User: The target is acyl carrier protein from Rhodospirillales.

Target sequence: MHTLKRLMNVFSTVLEIDDETTIKNLEYNTIPKWDSVGHMQLIAAIETEFDILMETEQIIDMNCFDMACSILGDHGIDNITRK

Starting binder: MMSSRSLRRLLEDFRQEFRRYRDQYRRLVERLGTSRDPARTAALTEALAALVSAMAALFQDYIRLRVERESQ

Computed backbone of the complex, before any changes:
Amino acid sequence: MHTLKRLMNVFSTVLEIDDETTIKNLEYNTIPKWDSVGHMQLIAAIETEFDILMETEQIIDMNCFDMACSILGDHGIDNITRK
Amino acid sequence: MMSSRSLRRLLEDFRQEFRRYRDQYRRLVERLGTSRDPARTAALTEALAALVSAMAALFQDYIRLRVERESQ
């Protein structure tokens, strides 16, 4: 499965959103489900899916889908970069 | 309003405590990965959920403090 699709599925599952366009444009704390609890759940799910452990600063800075892609790239996951 | 030095110290204390929770989380994930007993797996899963909740509380406080610093 394409790495971007895997990440999209993690966001969809944790945040309970099916629309990929919504997920792509979403920001931390702009919907009820992506509050501090949702954020930590999202981090844990990403770490489990990709078998990584994010650095504290990465966890703090991950405020949107594109940033999550960048963080995965920093961990060497298929060199994900947004076009 | 807190002073810049006091706020900076609190943010650093948060980072140190958050790293401690992250270390505990990592150890529990490793133990969960080797667990073959359903009761032990359930207990480890509950401990991970508790750590996630604790980290969420710390994260909320940190973001609030960081936003206050950046607004000065």
């Amino acid at each position: 499965m394409h790495t971007l699709k895997r990440l999209m599925n993690v966001f969809s599952t944790v945040l309970e959103i099916d629309d990929e366009t919504t997920i792509k444009n979403l920001e931390y704390n702009t919907i009820p489900k992506w509050d501090s609890v949702g954020h930590m759940q999202l981090i844990a799910a990403i770490e489990t899916e990709f078998d990584i452990l994010m650095e504290t600063e990465q966890i703090i800075d991950m405020n949107c889908f594109d940033m999550a892609c960048s963080i995965l790239g920093d961990h060497g996951i298929d060199n994900i970069t947004r076009k | 309003m807190m002073s810049s030095r006091s706020l900076r110290r609190l943010l650093e204390d948060f980072r140190q405590e958050f790293r401690r929770y992250r270390d505990q989380y990592r150890r529990l994930v490793e133990r969960l990965g080797t667990s073959r007993d359903p009761a032990r797996t359930a207990a480890l899963t509950e401990a991970l959920a508790a750590l996630v909740s604790a980290m969420a509380a710390l994260f909320q406080d940190y973001i609030r403090l960081r936003v206050e610093r950046e607004s000065q």

Advisor: The structures and binding effects discussed here are computed predictions, presumably reasonable guesses, and none is a measurement.

User: The binder's Met55, on helix 2, rests against target Met40. Would substituting methionine 55 to tyrosine be preferred over the starting baseline?

Advisor: No, the baseline is predicted to bind better. The mutant has no reliable pose; a rigid ring may fit beside Met40 less easily than flexible methionine.

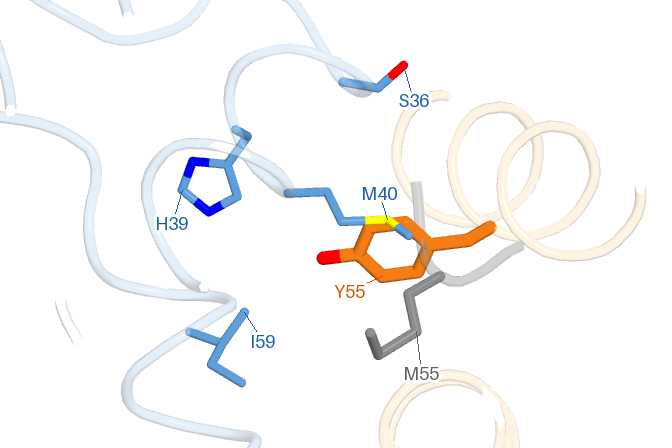
Methionine 55 to tyrosine, with the old side chain gray, the new one orange, and target Ser36, His39, Met40 and Ile59 blue. Only one of the repeated predictions is pictured each time, with dashes for its possible hydrogen bonds; a bond that most other predictions lack is treated as absent in the text.

User: On helix 1, Arg22 forms a salt bridge with target Glu47 and touches Ile59. Does arginine 22 to threonine give better affinity?

Advisor: No, predicted affinity is poorer. The binder's placement becomes uncertain, plausibly because short, uncharged threonine cannot replace the salt bridge.

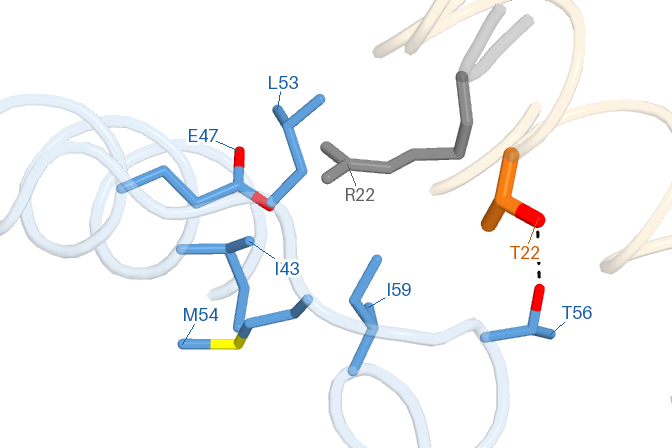
Arginine 22 to threonine, with target Glu47, Met54 and Ile59.

User: Phe18, on helix 1, lies against target Met40, Thr56 and Ile59. After phenylalanine 18 to glutamate, does the binder attach better?

Advisor: No, it is expected to attach less well. No clear pose emerges, and this largely nonpolar patch probably disfavors a charge.

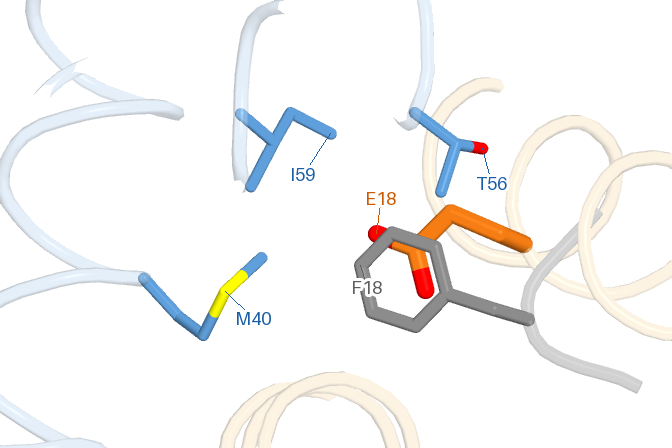
Phenylalanine 18 to glutamate, with target Met40, Thr56 and Ile59.

User: Ala43, on helix 2, has no consistent target contact. Is binding preserved, improved or reduced following alanine 43 to proline?

Advisor: Predicted binding is reduced, with no dependable pose. Proline lacks the backbone hydrogen a helix needs, so it may distort the binder itself.

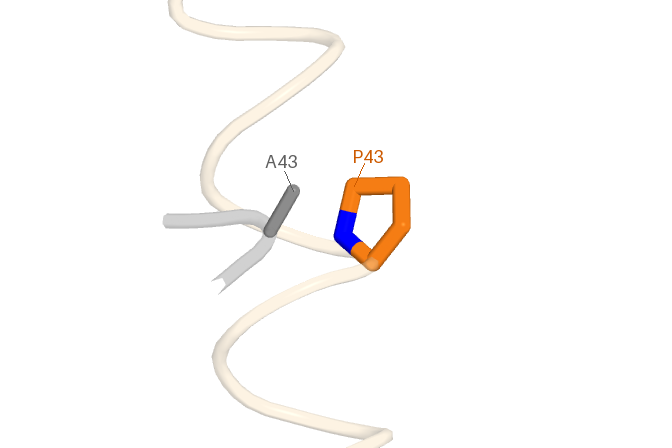
Alanine 43 to proline, with no target residue near enough to draw.

User: Phe59, on helix 2, touches target Tyr28, Ser36, His39, Met40 and Ile60. Would the phenylalanine 59 to histidine mutant be preferred?

Advisor: Yes, it is predicted to bind better and becomes the baseline. His59 keeps target Tyr28, Ser36 and His39 as neighbors, and both it and the binder's Gln60 gain hydrogen bonds to Ser36, the latter involving backbone. A polar ring probably suits these polar partners.

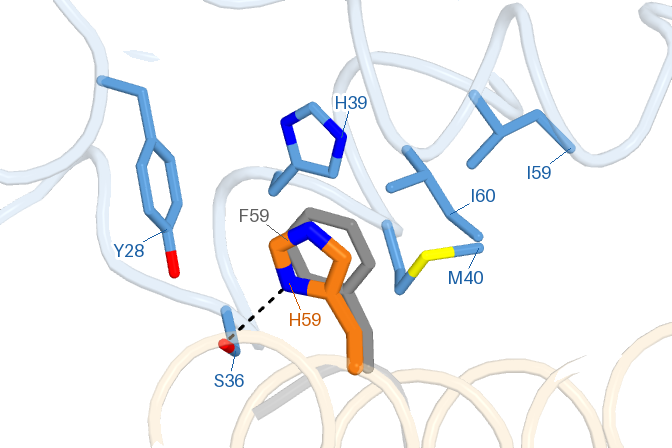
Phenylalanine 59 to histidine, with target Tyr28, Ser36, His39 and Met40.

User: Does phenylalanine 18 to serine, replacing the ring against target Met40, Thr56 and Ile59, improve affinity over this baseline?

Advisor: No, computed affinity is far poorer. The binder cannot be placed reliably, and serine is probably too small and polar to cover the patch.

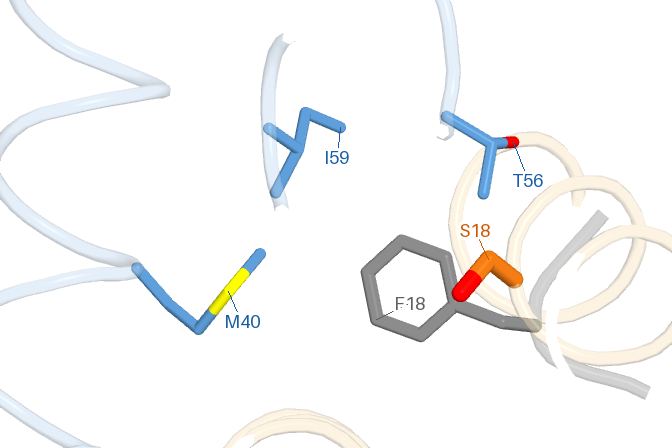
Phenylalanine 18 to serine, with target Met40, Thr56 and Ile59.

User: Val29, on helix 1, makes no lasting target contact. After valine 29 to arginine, does the binder attach better?

Advisor: Yes, it attaches better in the prediction, and Arg29 joins His59 in the baseline. It forms a salt bridge with target Asp51, hydrogen-bonds to the backbone of Glu47 and Ile52, and leans on Glu47 and Leu53. Binder Arg15 also regains its salt bridge with target Glu57. Arginine's length and charge apparently engage an acidic region beyond valine's reach.

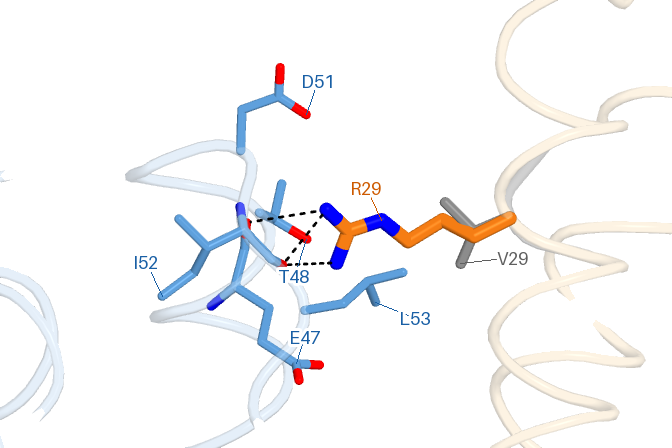
Valine 29 to arginine, with target Glu47, Asp51, Ile52 and Leu53.

User: Met55 still touches target Met40. Is binding preserved, improved or reduced following methionine 55 to alanine?

Advisor: Modelled binding is reduced. Alanine still touches Met40, as binder Tyr21 and His59 now do, but binder Ile63 loses target Tyr28. A methyl group may fill the space too poorly.

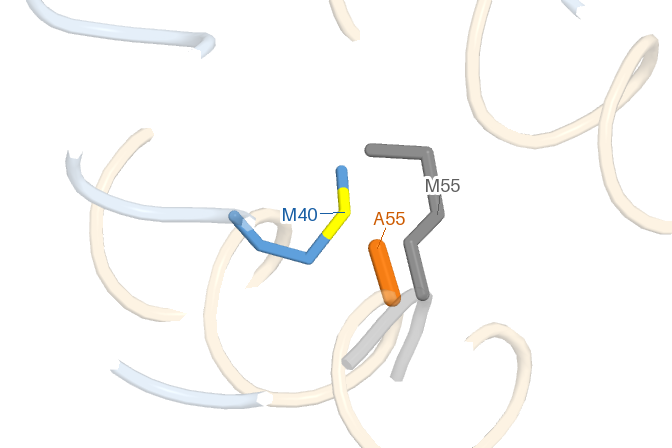
Methionine 55 to alanine, with target Met40.

User: Tyr25, on helix 1, sits against target Leu53. Would the tyrosine 25 to leucine mutant be preferred?

Advisor: No, the baseline is predicted to bind far better. The mutant lacks a trustworthy pose; perhaps leucine cannot match the ring's reach and broad face.

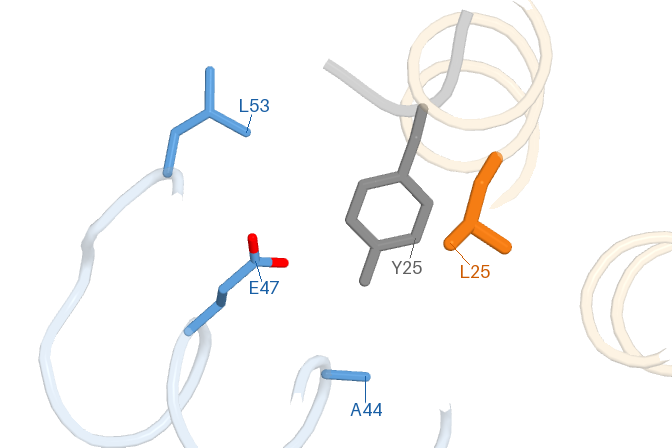
Tyrosine 25 to leucine, with target Ala44, Glu47 and Leu53.

User: Arg22 now hydrogen-bonds to the backbone of target Met54, besides contacting Glu47 and Ile59. Does arginine 22 to phenylalanine give better affinity?

Advisor: No, predicted affinity is poorer. The ring meets target Met40, Ile43 and Ile59, and binder Arg26 takes over the pairing with Glu47. However, binder Arg19 and Arg29 lose their salt bridges to target Glu57 and Asp51. The added packing seemingly cannot repay the lost polar bonds.

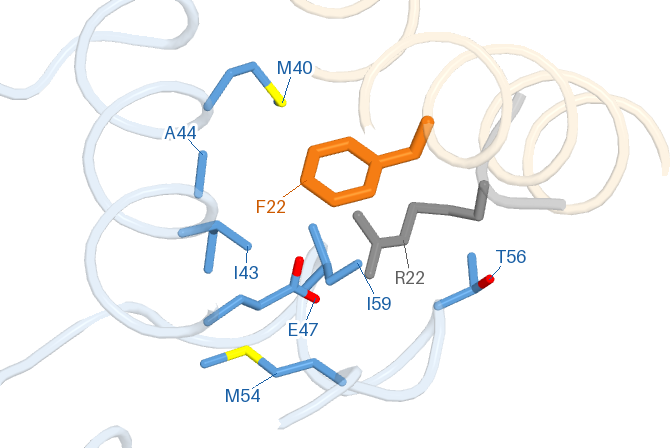
Arginine 22 to phenylalanine, with target Met40, Ile43, Glu47 and Ile59.

User: Arg26, on helix 1, touches target Leu53. After arginine 26 to histidine, does the binder attach better?

Advisor: No, it is expected to attach less well. Histidine keeps the Leu53 contact, but binder Tyr25 loses it, and Arg29 loses its bonds to target Asp51 and Ile52. Arg26 may help position its neighbors.

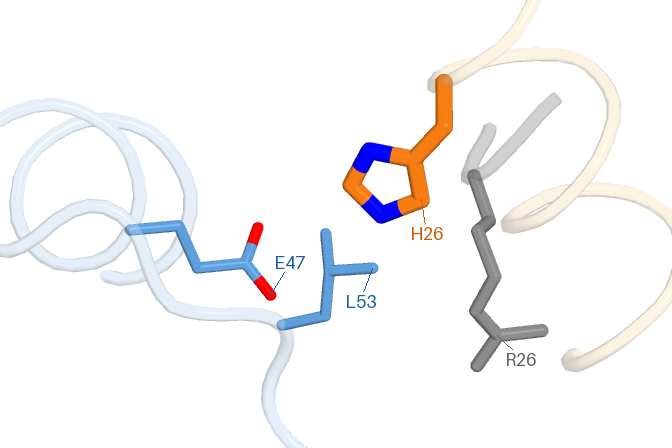
Arginine 26 to histidine, with target Glu47 and Leu53.

User: Is binding preserved, improved or reduced following phenylalanine 18 to isoleucine, at the contact with target Met40, Thr56 and Ile59?

Advisor: Predicted binding is greatly reduced. Isoleucine reaches only Thr56. It is hydrophobic, but branching next to the backbone may give it an unsuitable shape.

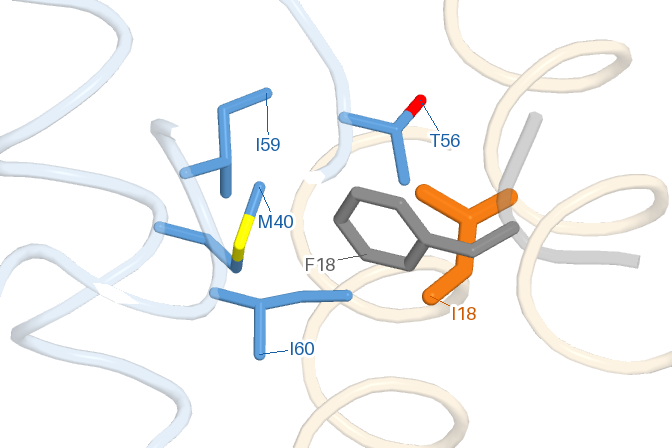
Phenylalanine 18 to isoleucine, with target Met40, Thr56, Ile59 and Ile60.

User: Ala56, on helix 2, nestles against target Val37 and Met40. Would the alanine 56 to leucine mutant be preferred?

Advisor: No, the baseline is predicted to bind far better. No convincing pose emerges, possibly because the helix lies too close to the target to admit leucine.

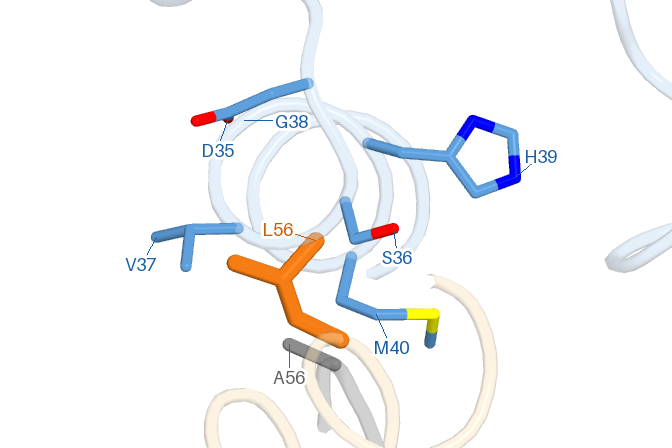
Alanine 56 to leucine, with the mutant laid onto the baseline's pose beside target Ser36, Val37 and Met40.

User: Does methionine 55 to tryptophan, at the contact with target Met40, give better affinity?

Advisor: No, computed affinity is far poorer. Tryptophan touches target Met40 and Ile59, but binder Ala56 loses Met40 and binder Ile63 loses target Tyr28. Its bulk probably disturbs the surrounding fit.

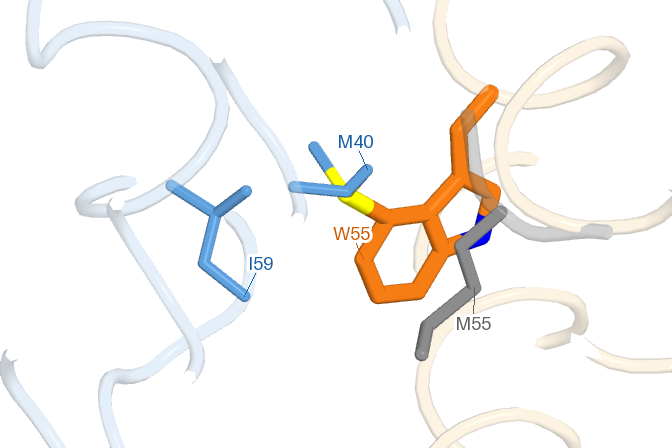
Methionine 55 to tryptophan, with target Met40 and Ile59.

User: After phenylalanine 18 to valine, where the ring covers target Met40, Thr56 and Ile59, does the binder attach better?

Advisor: No, modelled attachment is much weaker. Valine only grazes Thr56 and Ile59, and binder Arg19 loses its salt bridge to target Glu57. Valine is probably too short, and it branches like isoleucine.

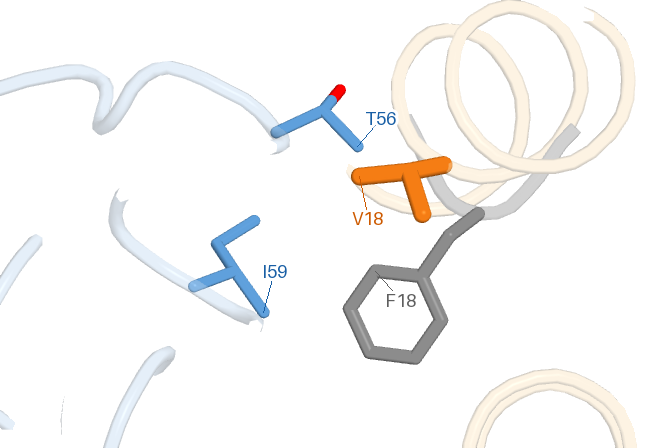
Phenylalanine 18 to valine, with the old binder laid onto the new pose beside target Thr56 and Ile59.

User: Tyr62, on helix 2, rests on target Ile60. Is binding preserved, improved or reduced following tyrosine 62 to arginine?

Advisor: Predicted binding is sharply reduced. Arginine also touches Ile60, so the contacts do not explain the drop, though a charge may suit that nonpolar neighbor poorly.

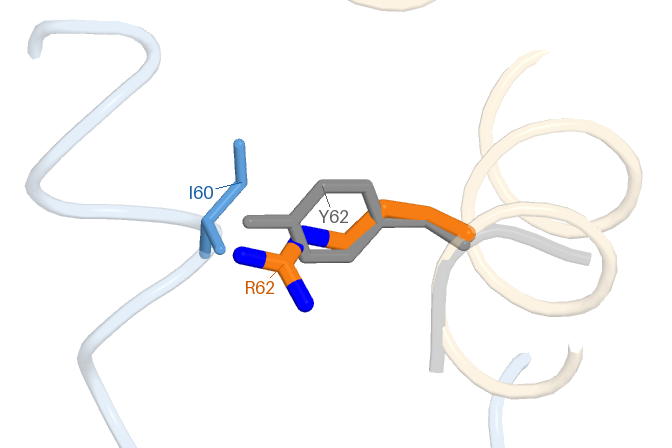
Tyrosine 62 to arginine, with target Ile60.

User: Would phenylalanine 18 to leucine, again replacing the ring against target Met40, Thr56 and Ile59, be preferred?

Advisor: Yes, this mutant is predicted to bind better and becomes the baseline. Leucine touches only Thr56, as isoleucine does. Binder His59 gains target Met40, while binder Arg19, Tyr62 and Ile63 lose contacts, so contacts alone do not explain the gain. Leucine branches farther from the backbone and may sit more comfortably in the helix.

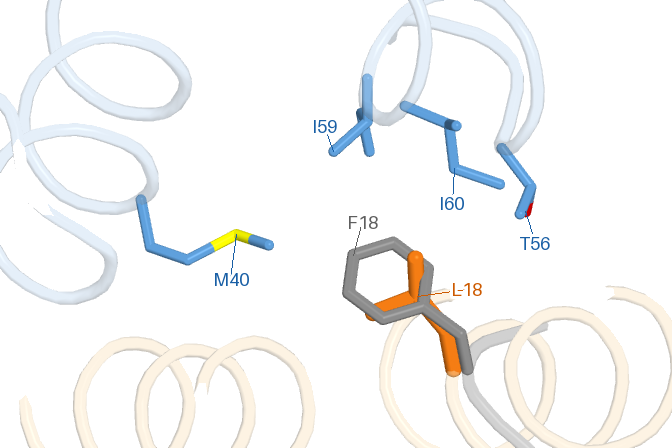
Phenylalanine 18 to leucine, with target Met40, Thr56, Ile59 and Ile60.

User: Arg15, on helix 1, touches target Thr56 and pairs with Glu57. Does arginine 15 to alanine give better affinity?

Advisor: No, expected affinity is far poorer. Alanine keeps Thr56 but cannot form the salt bridge. Binder Tyr25 and Arg26 lose target Leu53, and Arg29 loses target Asp51, although helix 2 gains contacts. Arg15 may anchor helix 1.

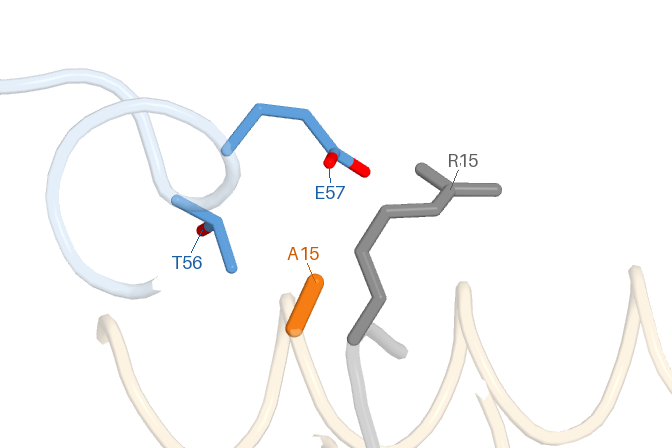
Arginine 15 to alanine, with target Thr56 and Glu57.

User: With Leu18 in the binder, Met55 still meets target Met40. After methionine 55 to alanine on this baseline, does it attach better?

Advisor: No, it is predicted to attach far less well. Alanine retains Met40, but binder His59 loses it, again suggesting that methionine's length supports the local packing.

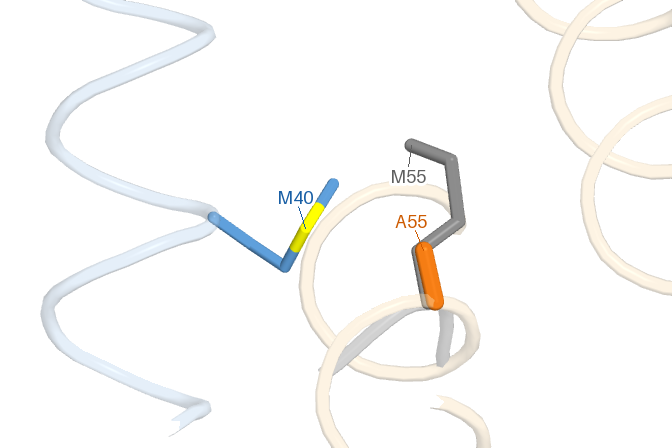
Methionine 55 to alanine, beside target Met40.

User: Which design is best overall?

Advisor: It combines phenylalanine 59 to histidine, valine 29 to arginine and phenylalanine 18 to leucine. It is predicted to bind far better than the start, with a confidently modelled interface.

Final binder: MMSSRSLRRLLEDFRQELRRYRDQYRRLRERLGTSRDPARTAALTEALAALVSAMAALHQDYIRLRVERESQ

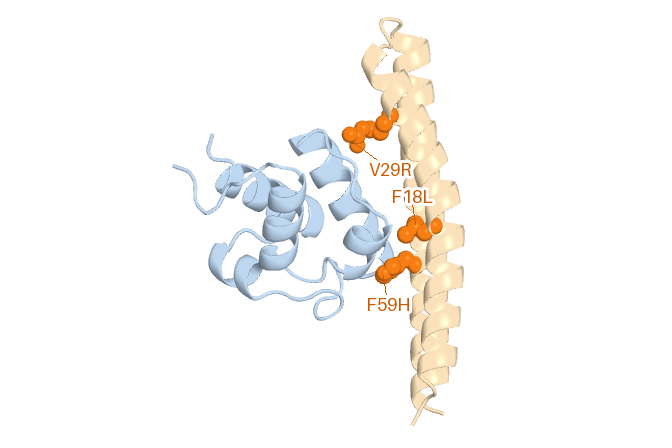
The whole final complex, with the target pale blue, the binder pale orange and the substituted side chains as orange spheres.

User: What does this target want from a binder?

Advisor: The predictions favor arginines along helix 1 facing the target's acidic residues: Arg15 with Glu57, Arg22 with Glu47, and Arg29 with Asp51. The last two arginines also hydrogen-bond to target backbone, while binder Tyr25 and Arg26 cover target Leu53. At binder position 18, shape appears to matter as much as hydrophobicity, with leucine favored over phenylalanine.

On helix 2, they favor flexible Met55 against target Met40, small Ala56 against target Val37 and Met40, and a polar ring, His59, bonding to target Ser36 alongside binder Gln60. Tyrosine is preferred to arginine at position 62.

They disfavor replacing the interface arginines of helix 1, trading Tyr25 for leucine, and putting glutamate, serine, isoleucine or valine at position 18. On helix 2, they argue against alanine or large rings at 55, added bulk at 56, and proline at 43, even though that position lies away from the target.